The target was a bacterial PTS EIIA type-2 domain-containing protein. Its site was a hydrophobic patch formed by a helix and neighboring loops, with a polar, charged rim.

Target sequence: MKLSDIIVADAIIAELDAATRDEAIERLVSALASAGAISKRSVKEAVAAVLGRENQATTGIGRGISLPHAKIKSVRKVVGTIGRSTKGIEFSALDSKPVYIVILLLSNPDKPDEHLQAMETIFKHVQSDIFRKFLRQCETVESIADLIKEADELA

Starting minibinder, 63 residues: MSELFDEYMEELKEAFARGEDVSDDFKFLAAFFAILARDMDPEDREELRRKFREIARQLRESR

Computed backbone of the complex, before any changes:
């Protein structure tokens, strides 16, 4: 599974100017719907599920990364996207620092292997210091999409 | 899953053996696998926790 198989390029938000964690999640889910990756009817359900999961335990794993996610029956296959924030977003991250890269993932609960593969693929890339540095420096949707393609080719 | 975990832990152990400070890398890995553990069966979750405790002990007491 490649990172480009997970990230919906048309849903990337190059400057996620969100005031709160909840707004960031809402905007990324809405972007997936606008890109046609999920039904617009599923937006409320998806937002509620991701926020509910985030409220149980932060997905701000440190190093400026958060991985908000949920399993949603109306989502047929794993889909996700990326939001980049220059200012940083408060996620109560485990390292007590702001999140600058939010990677949102939606999965079908009937396909748990697909969910795990997607999470592992995302982590494979974000654990790289070079990848995180370059991703934070990307100022446009096109540059983020290009970085993802390059990361997959080097993999 | 266990292949990815084992791969990262081996890289961590090799860096540690080279004298590198791996404490931040270990915390980052632990945070990610804690997220994944919520989707695991109780037996697999406990196995993962046991593996992390052992590595944490080795890193804390190595000298």
């Amino acid at each position: 599974m490649k990172l480009s198989d997970i990230i919906v390029a048309d849903a990337i938000i190059a400057e996620l100017d969100a005031a709160t964690r909840d707004e960031a999640i809402e905007r990324l889910v809405s972007a997936l719907a606008s890109a046609g990756a999920i039904s617009k009817r599923s937006v409320k359900e998806a937002v509620a599920a991701v926020l509910g999961r985030e409220n149980q335990a932060t997905t701000g794993i440190g190093r400026g990364i958060s991985l908000p996610h949920a399993k949603i029956k109306s989502v047929r296959k794993v889909v996700g996207t990326i939001g980049r924030s220059t200012k940083g977003i408060e996620f109560s991250a485990l390292d007590s620092k702001p999140v600058y890269i939010v990677i949102l993932l939606l999965s079908n609960p009937d396909k748990p292997d697909e969910h795990l593969q997607a999470m592992e693929t995302i982590f494979k890339h974000v654990q790289s210091d070079i990848f995180r540095k370059f991703l934070r420096q990307c100022e446009t949707v096109e540059s983020i999409a290009d970085l993802i393609k390059e990361a997959d080719e080097l993999a | 899953m266990s292949e990815l975990f084992d791969e990262y832990m081996e890289e961590l152990k090799e860096a540690f053996a080279r004298g590198e400070d791996v404490s931040d890398d270990f915390k980052f890995l632990a945070a990610f696998f804690a997220i994944l553990a919520r989707d695991m069966d109780p037996e697999d979750r406990e196995e993962l926790r046991r593996k992390f405790r052992e590595i944490a002990r080795q890193l804390r007491e190595s000298r």

The binder's second helix lay across target I61, L67, M119 and F123, with salt bridges to R63 and K71 at either end, while its first helix met target E120, F123 and Q127. Nothing was tested at the bench; all structures and outcomes were model predictions. Each step modified the best design so far, called the reference.

## Step 1: L29I, F32R, I35V

On helix 2, L29 touched target F123, F32 sat against target L67, M119 and F123, and I35 covered target T59 and I61. Predicted binding was greatly reduced, and the binder could not be placed reliably. Burying arginine's charge was the likeliest cause, though it was not tested alone.

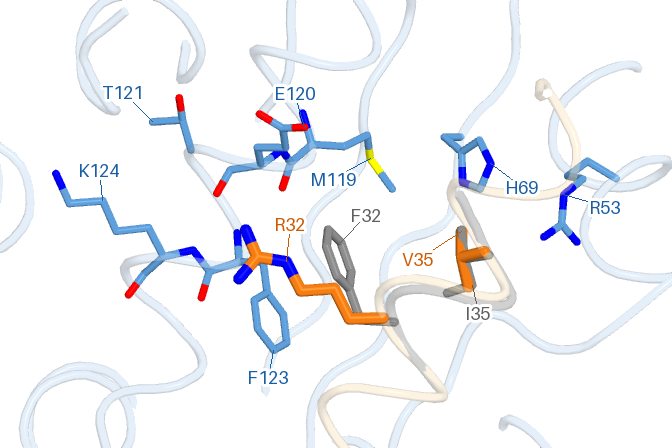
F32R and I35V overlaid on the earlier pose near target R53, M119 and F123, with old side chains gray, new ones orange and target residues blue. Dashes in these pictures mark polar contacts in a single prediction; some don't hold up in repeat predictions, and the text doesn't count them.

## Step 2: F32L

Leucine replaced the ring lying on target L67, M119 and F123. Predicted binding was essentially unchanged, and F32 stayed. L32 met target I61, F123 and Q127 instead, suggesting that different hydrophobic packing could compensate.

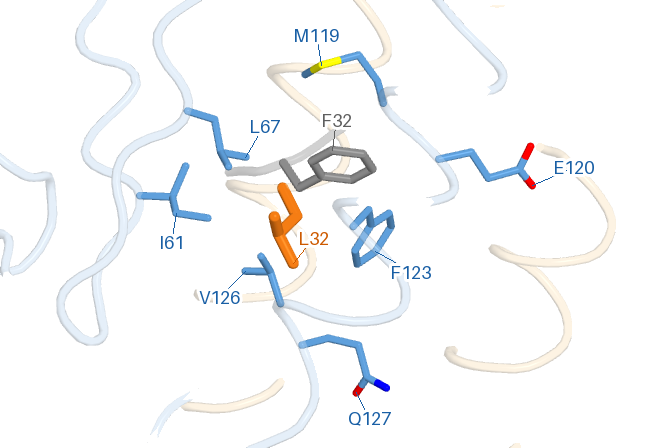
F32L among target I61, L67, M119 and F123.

## Step 3: R38I, D39A

Late in helix 2, R38 hydrogen-bonded to target Q56 near the like-charged R53, while D39 paired with target K71 and hydrogen-bonded to H115. The substitutions were predicted to weaken binding severely. No dependable pose emerged, perhaps because nonpolar side chains could not supply these polar anchors.

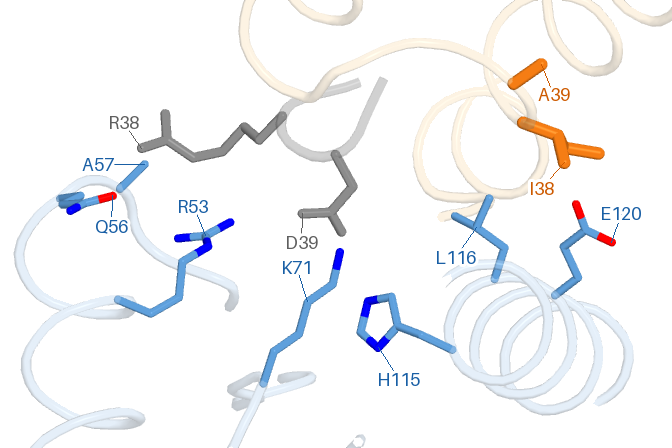
R38I and D39A overlaid on the earlier pose near target Q56, K71 and H115.

## Step 4: L4F, D24G

L4 on helix 1 rested on target E120, and D24 on helix 2 only grazed target R63. Predicted binding improved greatly, making this the reference. F4 reached target F123 as well as E120, while binder F28 gained target V126 and binder I35 gained target L67. The larger ring plausibly extended the hydrophobic interface, although G24 may also have contributed.

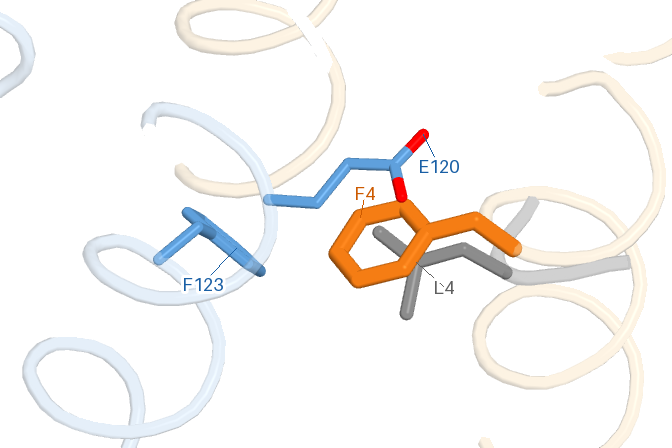
L4F beside target E120 and F123.

## Step 5: D25Q, L29Y

On helix 2, D25 formed a salt bridge with target R63, and L29 contacted target F123. By the model, the variant was much less likely to bind. Y29 kept that contact and hydrogen-bonded to target Q127, but Q25 scarcely reached R63. Losing the charge pair or crowding position 29 could have outweighed the new bond.

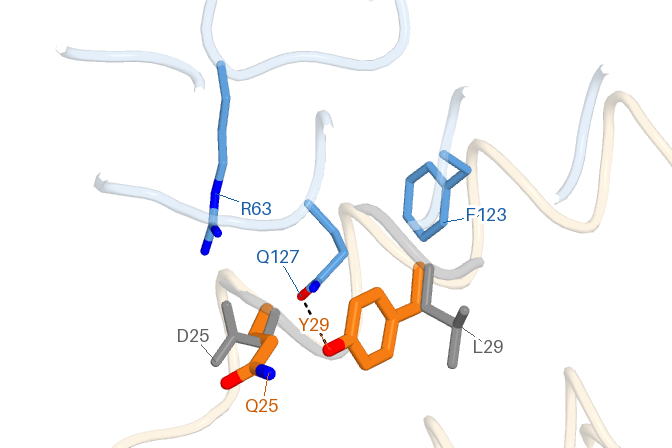
D25Q and L29Y near target R63, F123 and Q127.

## Step 6: A31M, F32I

Midway along helix 2, A31 touched target I61, beside F32 on target L67, M119 and F123. The pair was expected to hurt badly. M31 extended to target L94, but I32 retained only F123, and binder F28 lost target G62 and F123. Added bulk beside a shorter, branched residue probably disrupted the central packing.

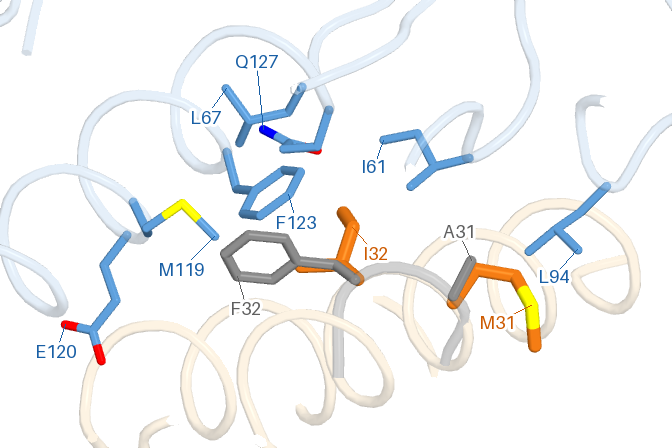
A31M and F32I near target I61, L67, L94 and F123.

## Step 7: L29M, F32Y

Both original residues contacted target F123, with F32 also on L67 and M119. Predicted binding fell sharply. M29 kept its contact, and Y32 added target I61 and hydrogen bonds to the M119 and F123 backbone, but binder D39 lost its salt bridge. Accommodating the hydroxyl may have shifted the helix.

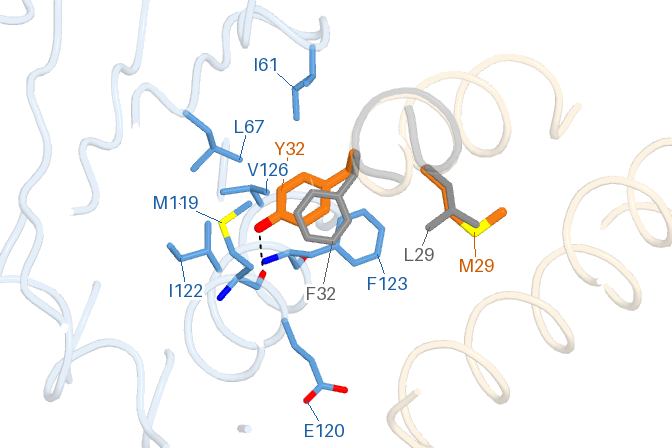
L29M and F32Y near target I61, L67, M119 and F123.

## Step 8: I35V

I35, then against target T59, I61 and L67, was shortened by one carbon. This was predicted to strengthen binding and was carried forward. V35 kept T59 and I61 and made a backbone hydrogen bond to target R53, while binder D39 settled against target H115. The smaller side chain probably let the helix seat better.

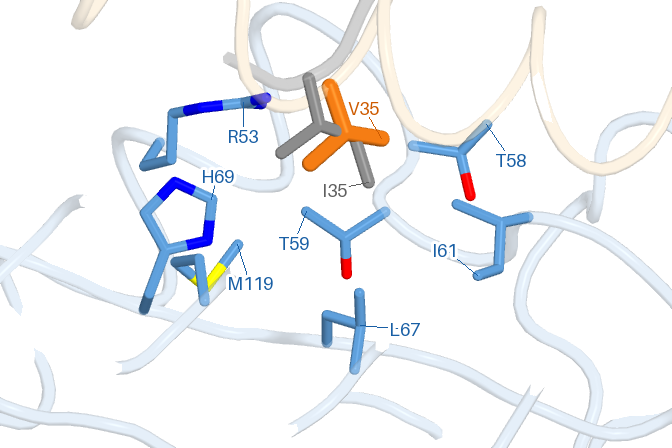
I35V near target R53, T59, I61 and L67.

## Step 9: D25S, F28D, R38Y

D25 paired with target R63, F28 nestled among target I61, G62, R63, F123, V126 and Q127, and R38 met target R53 and Q56. Expected affinity dropped steeply. S25 lost contact, D28 took over the R63 salt bridge, and Y38 lay on target R53, Q56 and A57. The relocated charge pair apparently could not offset the lost aromatic packing and the broken bridge from binder D39 to target K71.

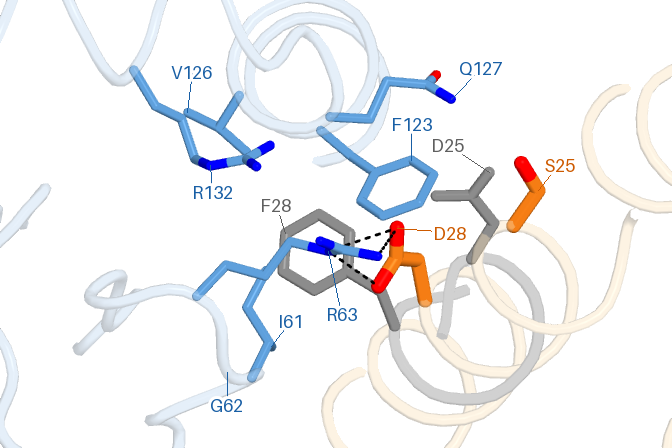
D25S and F28D near target I61, R63, F123 and V126.

## Step 10: F4Q, F28T

Both rings touched target F123, with F4 also on E120 and F28 spanning the I61 to R63 loop. The model made binding far less likely. Q4 touched only target K124 and T28 only target I61, and the bridge to K71 broke. Stripping the aromatic cover from F123 was a likely cause.

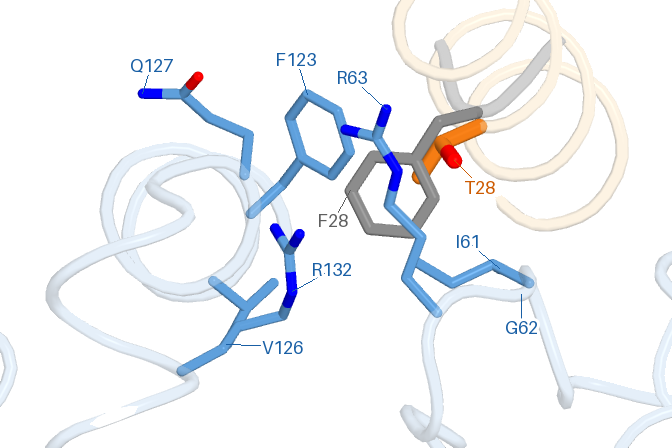
F28T near target I61, R63 and F123.

## Step 11: F16L

F16 on helix 1 had no lasting contact with the target. Predicted binding stayed about level, so the reference stood. L16 likewise remained off the interface.

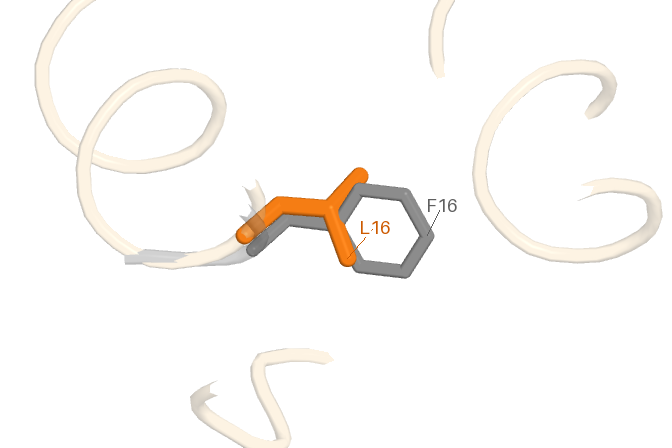
F16L, with no target residue close enough to draw.

## Step 12: E54Q

Binder E54, on helix 3, did not engage the target. Neutralizing it was expected neither to help nor to hurt, and it was not adopted. Q54 found no partner either.

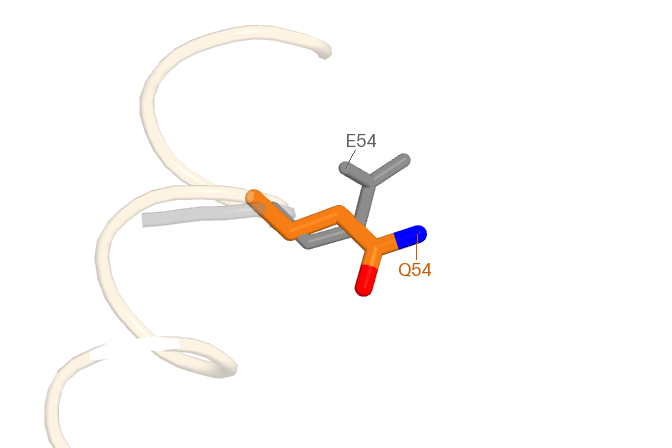
E54Q, with no target residue nearby.

## Step 13: L36E

L36 on helix 2 lay against target L116 and M119. This single substitution was predicted to weaken binding greatly. E36 lost both contacts and sat near target E120, so charge repulsion probably compounded the loss of hydrophobic packing.

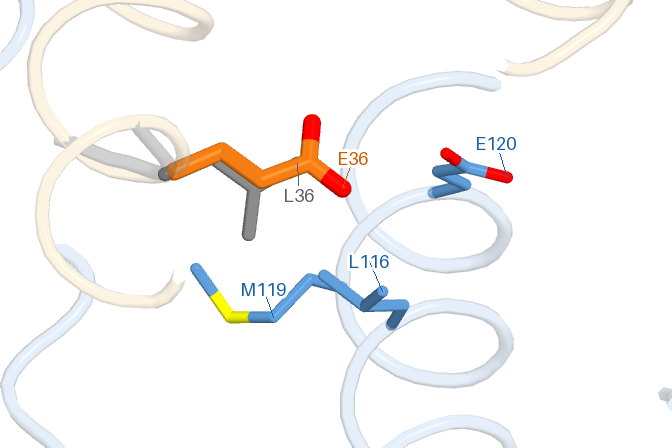
L36E beside target L116, M119 and E120.

## Step 14: F32Y, R38D, D39S

F32 occupied the central patch, R38 met target R53 and Q56, and D39 engaged target K71 and H115. Predicted binding was reduced. Y32 again hydrogen-bonded to the target backbone, while S39 hydrogen-bonded to K71 and H115 without a charge pair. D38 made no stable contact, despite being opposite in charge to target R53. Weaker rim anchoring, the added hydroxyl, or both could have been responsible.

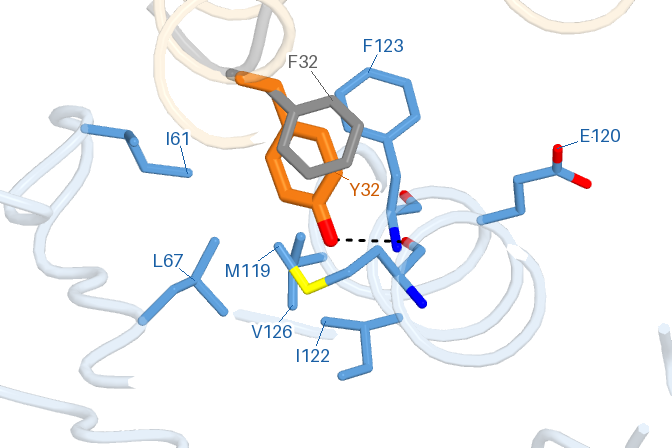
F32Y among target I61, L67, M119 and F123.

## Step 15: G24N, F28Y, L29F

G24 had a backbone hydrogen bond to target R63, F28 lay between that loop and target F123, and L29 touched F123. The combination was expected to reduce affinity substantially. Most contacts survived, and Y28 hydrogen-bonded to the target G62 backbone but lost V126. Binder D39 traded its bridge to target K71 for a hydrogen bond to H69, hinting that the extra bulk had displaced the helix.

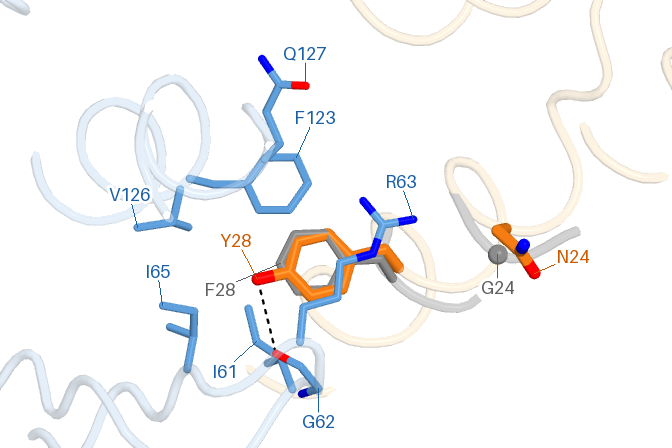
G24N and F28Y near target G62, R63, F123 and V126.

## Step 16: Y8N, L36V, M40L

Y8 on helix 1 leaned on target Q127, L36 touched target L116 and M119, and loop residue M40 had no consistent partner. Predicted binding improved, and this became the reference. N8 hydrogen-bonded to Q127, V36 kept M119, and binder L40 and D39 took over L116. The new bond or the redistributed packing may have helped; their effects were not separated.

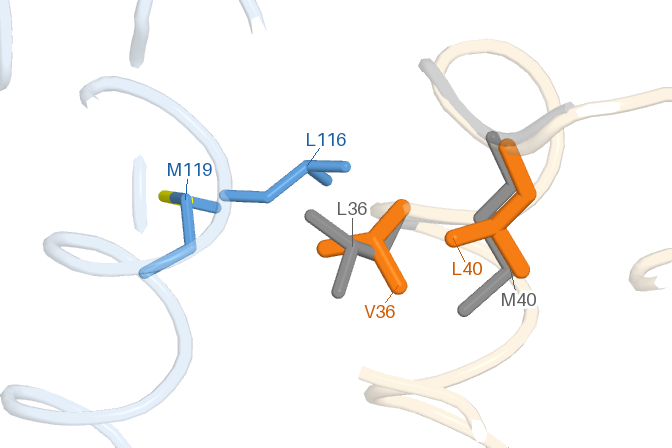
L36V and M40L beside target L116 and M119.

## Step 17: E7R, R49E

Neither binder E7 on helix 1 nor R49 on helix 3 held a target contact. Reversing their charges left predicted binding about the same, and the reference was retained. Both replacements stayed out of the interface.

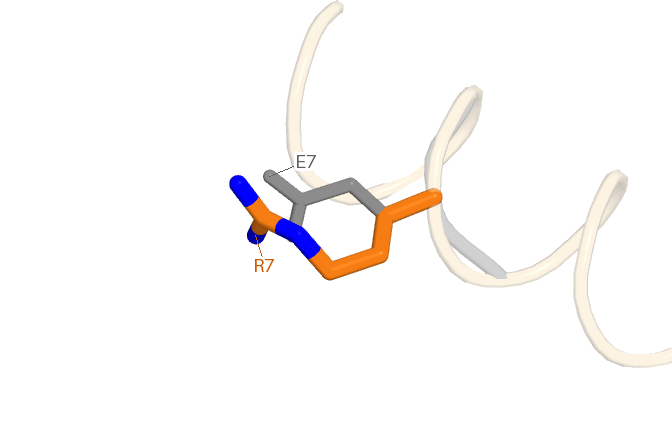
E7R, with no target residue in range.

## Step 18: E3R, L59V, S62A

Binder E3 on helix 1 and L59 and S62 on helix 3 lacked stable target partners. The variant was about as likely to bind, by the model, and was not kept. None of the new residues gained a contact.

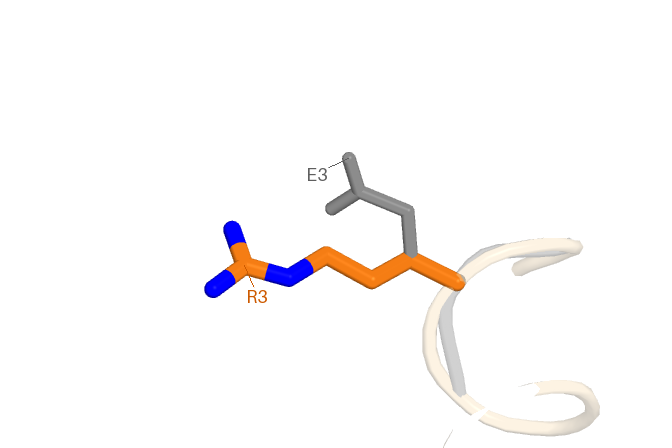
E3R, with no target residue near enough to show.

## Step 19: K13Q, P42D

Binder K13 on helix 1 and P42 on helix 3 also lay outside the interface. Expected affinity was effectively unchanged, leaving the reference in place. Q13 and D42 did not engage the target, which probably explained the indifference.

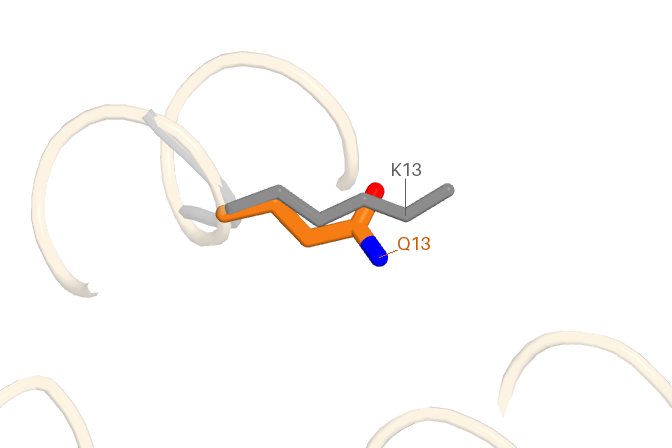
K13Q, with no neighboring target residue to draw.

## The resulting design and the target's preferences

The best design came from step 16 and carried L4F, Y8N, D24G, I35V, L36V and M40L. Its predicted binding was far better than the start's, with a confidently modelled interface.

Final sequence: MSEFFDENMEELKEAFARGEDVSGDFKFLAAFFAVVARDLDPEDREELRRKFREIARQLRESR

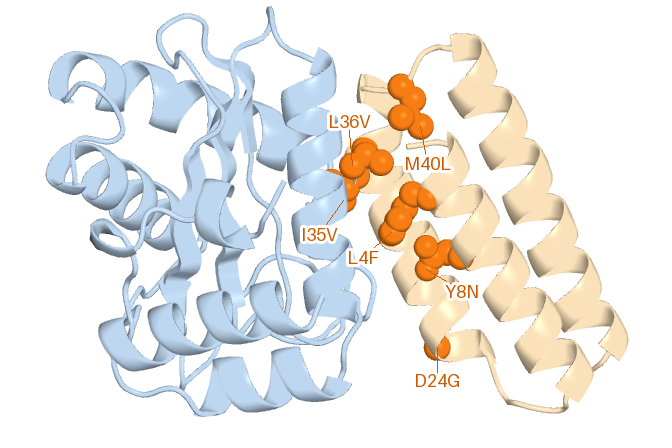
The final complex, with the target pale blue, the binder pale orange and side chains differing from the start as orange spheres.

The predictions favored a hydrophobic center, with binder F4, F28, L29 and F32 surrounding target F123 and leucine tolerated at 32. Beside it they favored compact side chains, A31 and V35 over target I61 and V36 on target M119, with L40 covering target L116. At the rim, the favored design paired binder D25 with target R63 and D39 with target K71 and H115, while binder R38 and N8 hydrogen-bonded to target Q56 and Q127, respectively.

The predictions argued against charge at binder positions 32 and 36, polar replacements for the rings at 4 and 28, extra bulk at 29 and 31, and loss of either acidic anchor, though most of that evidence came from combined substitutions. Changes away from the interface made little difference. Variants with tyrosine at 28, 29 or 32 gained hydrogen bonds yet all fared worse, so the model favored keeping the center nonpolar and the polar partners at the rim.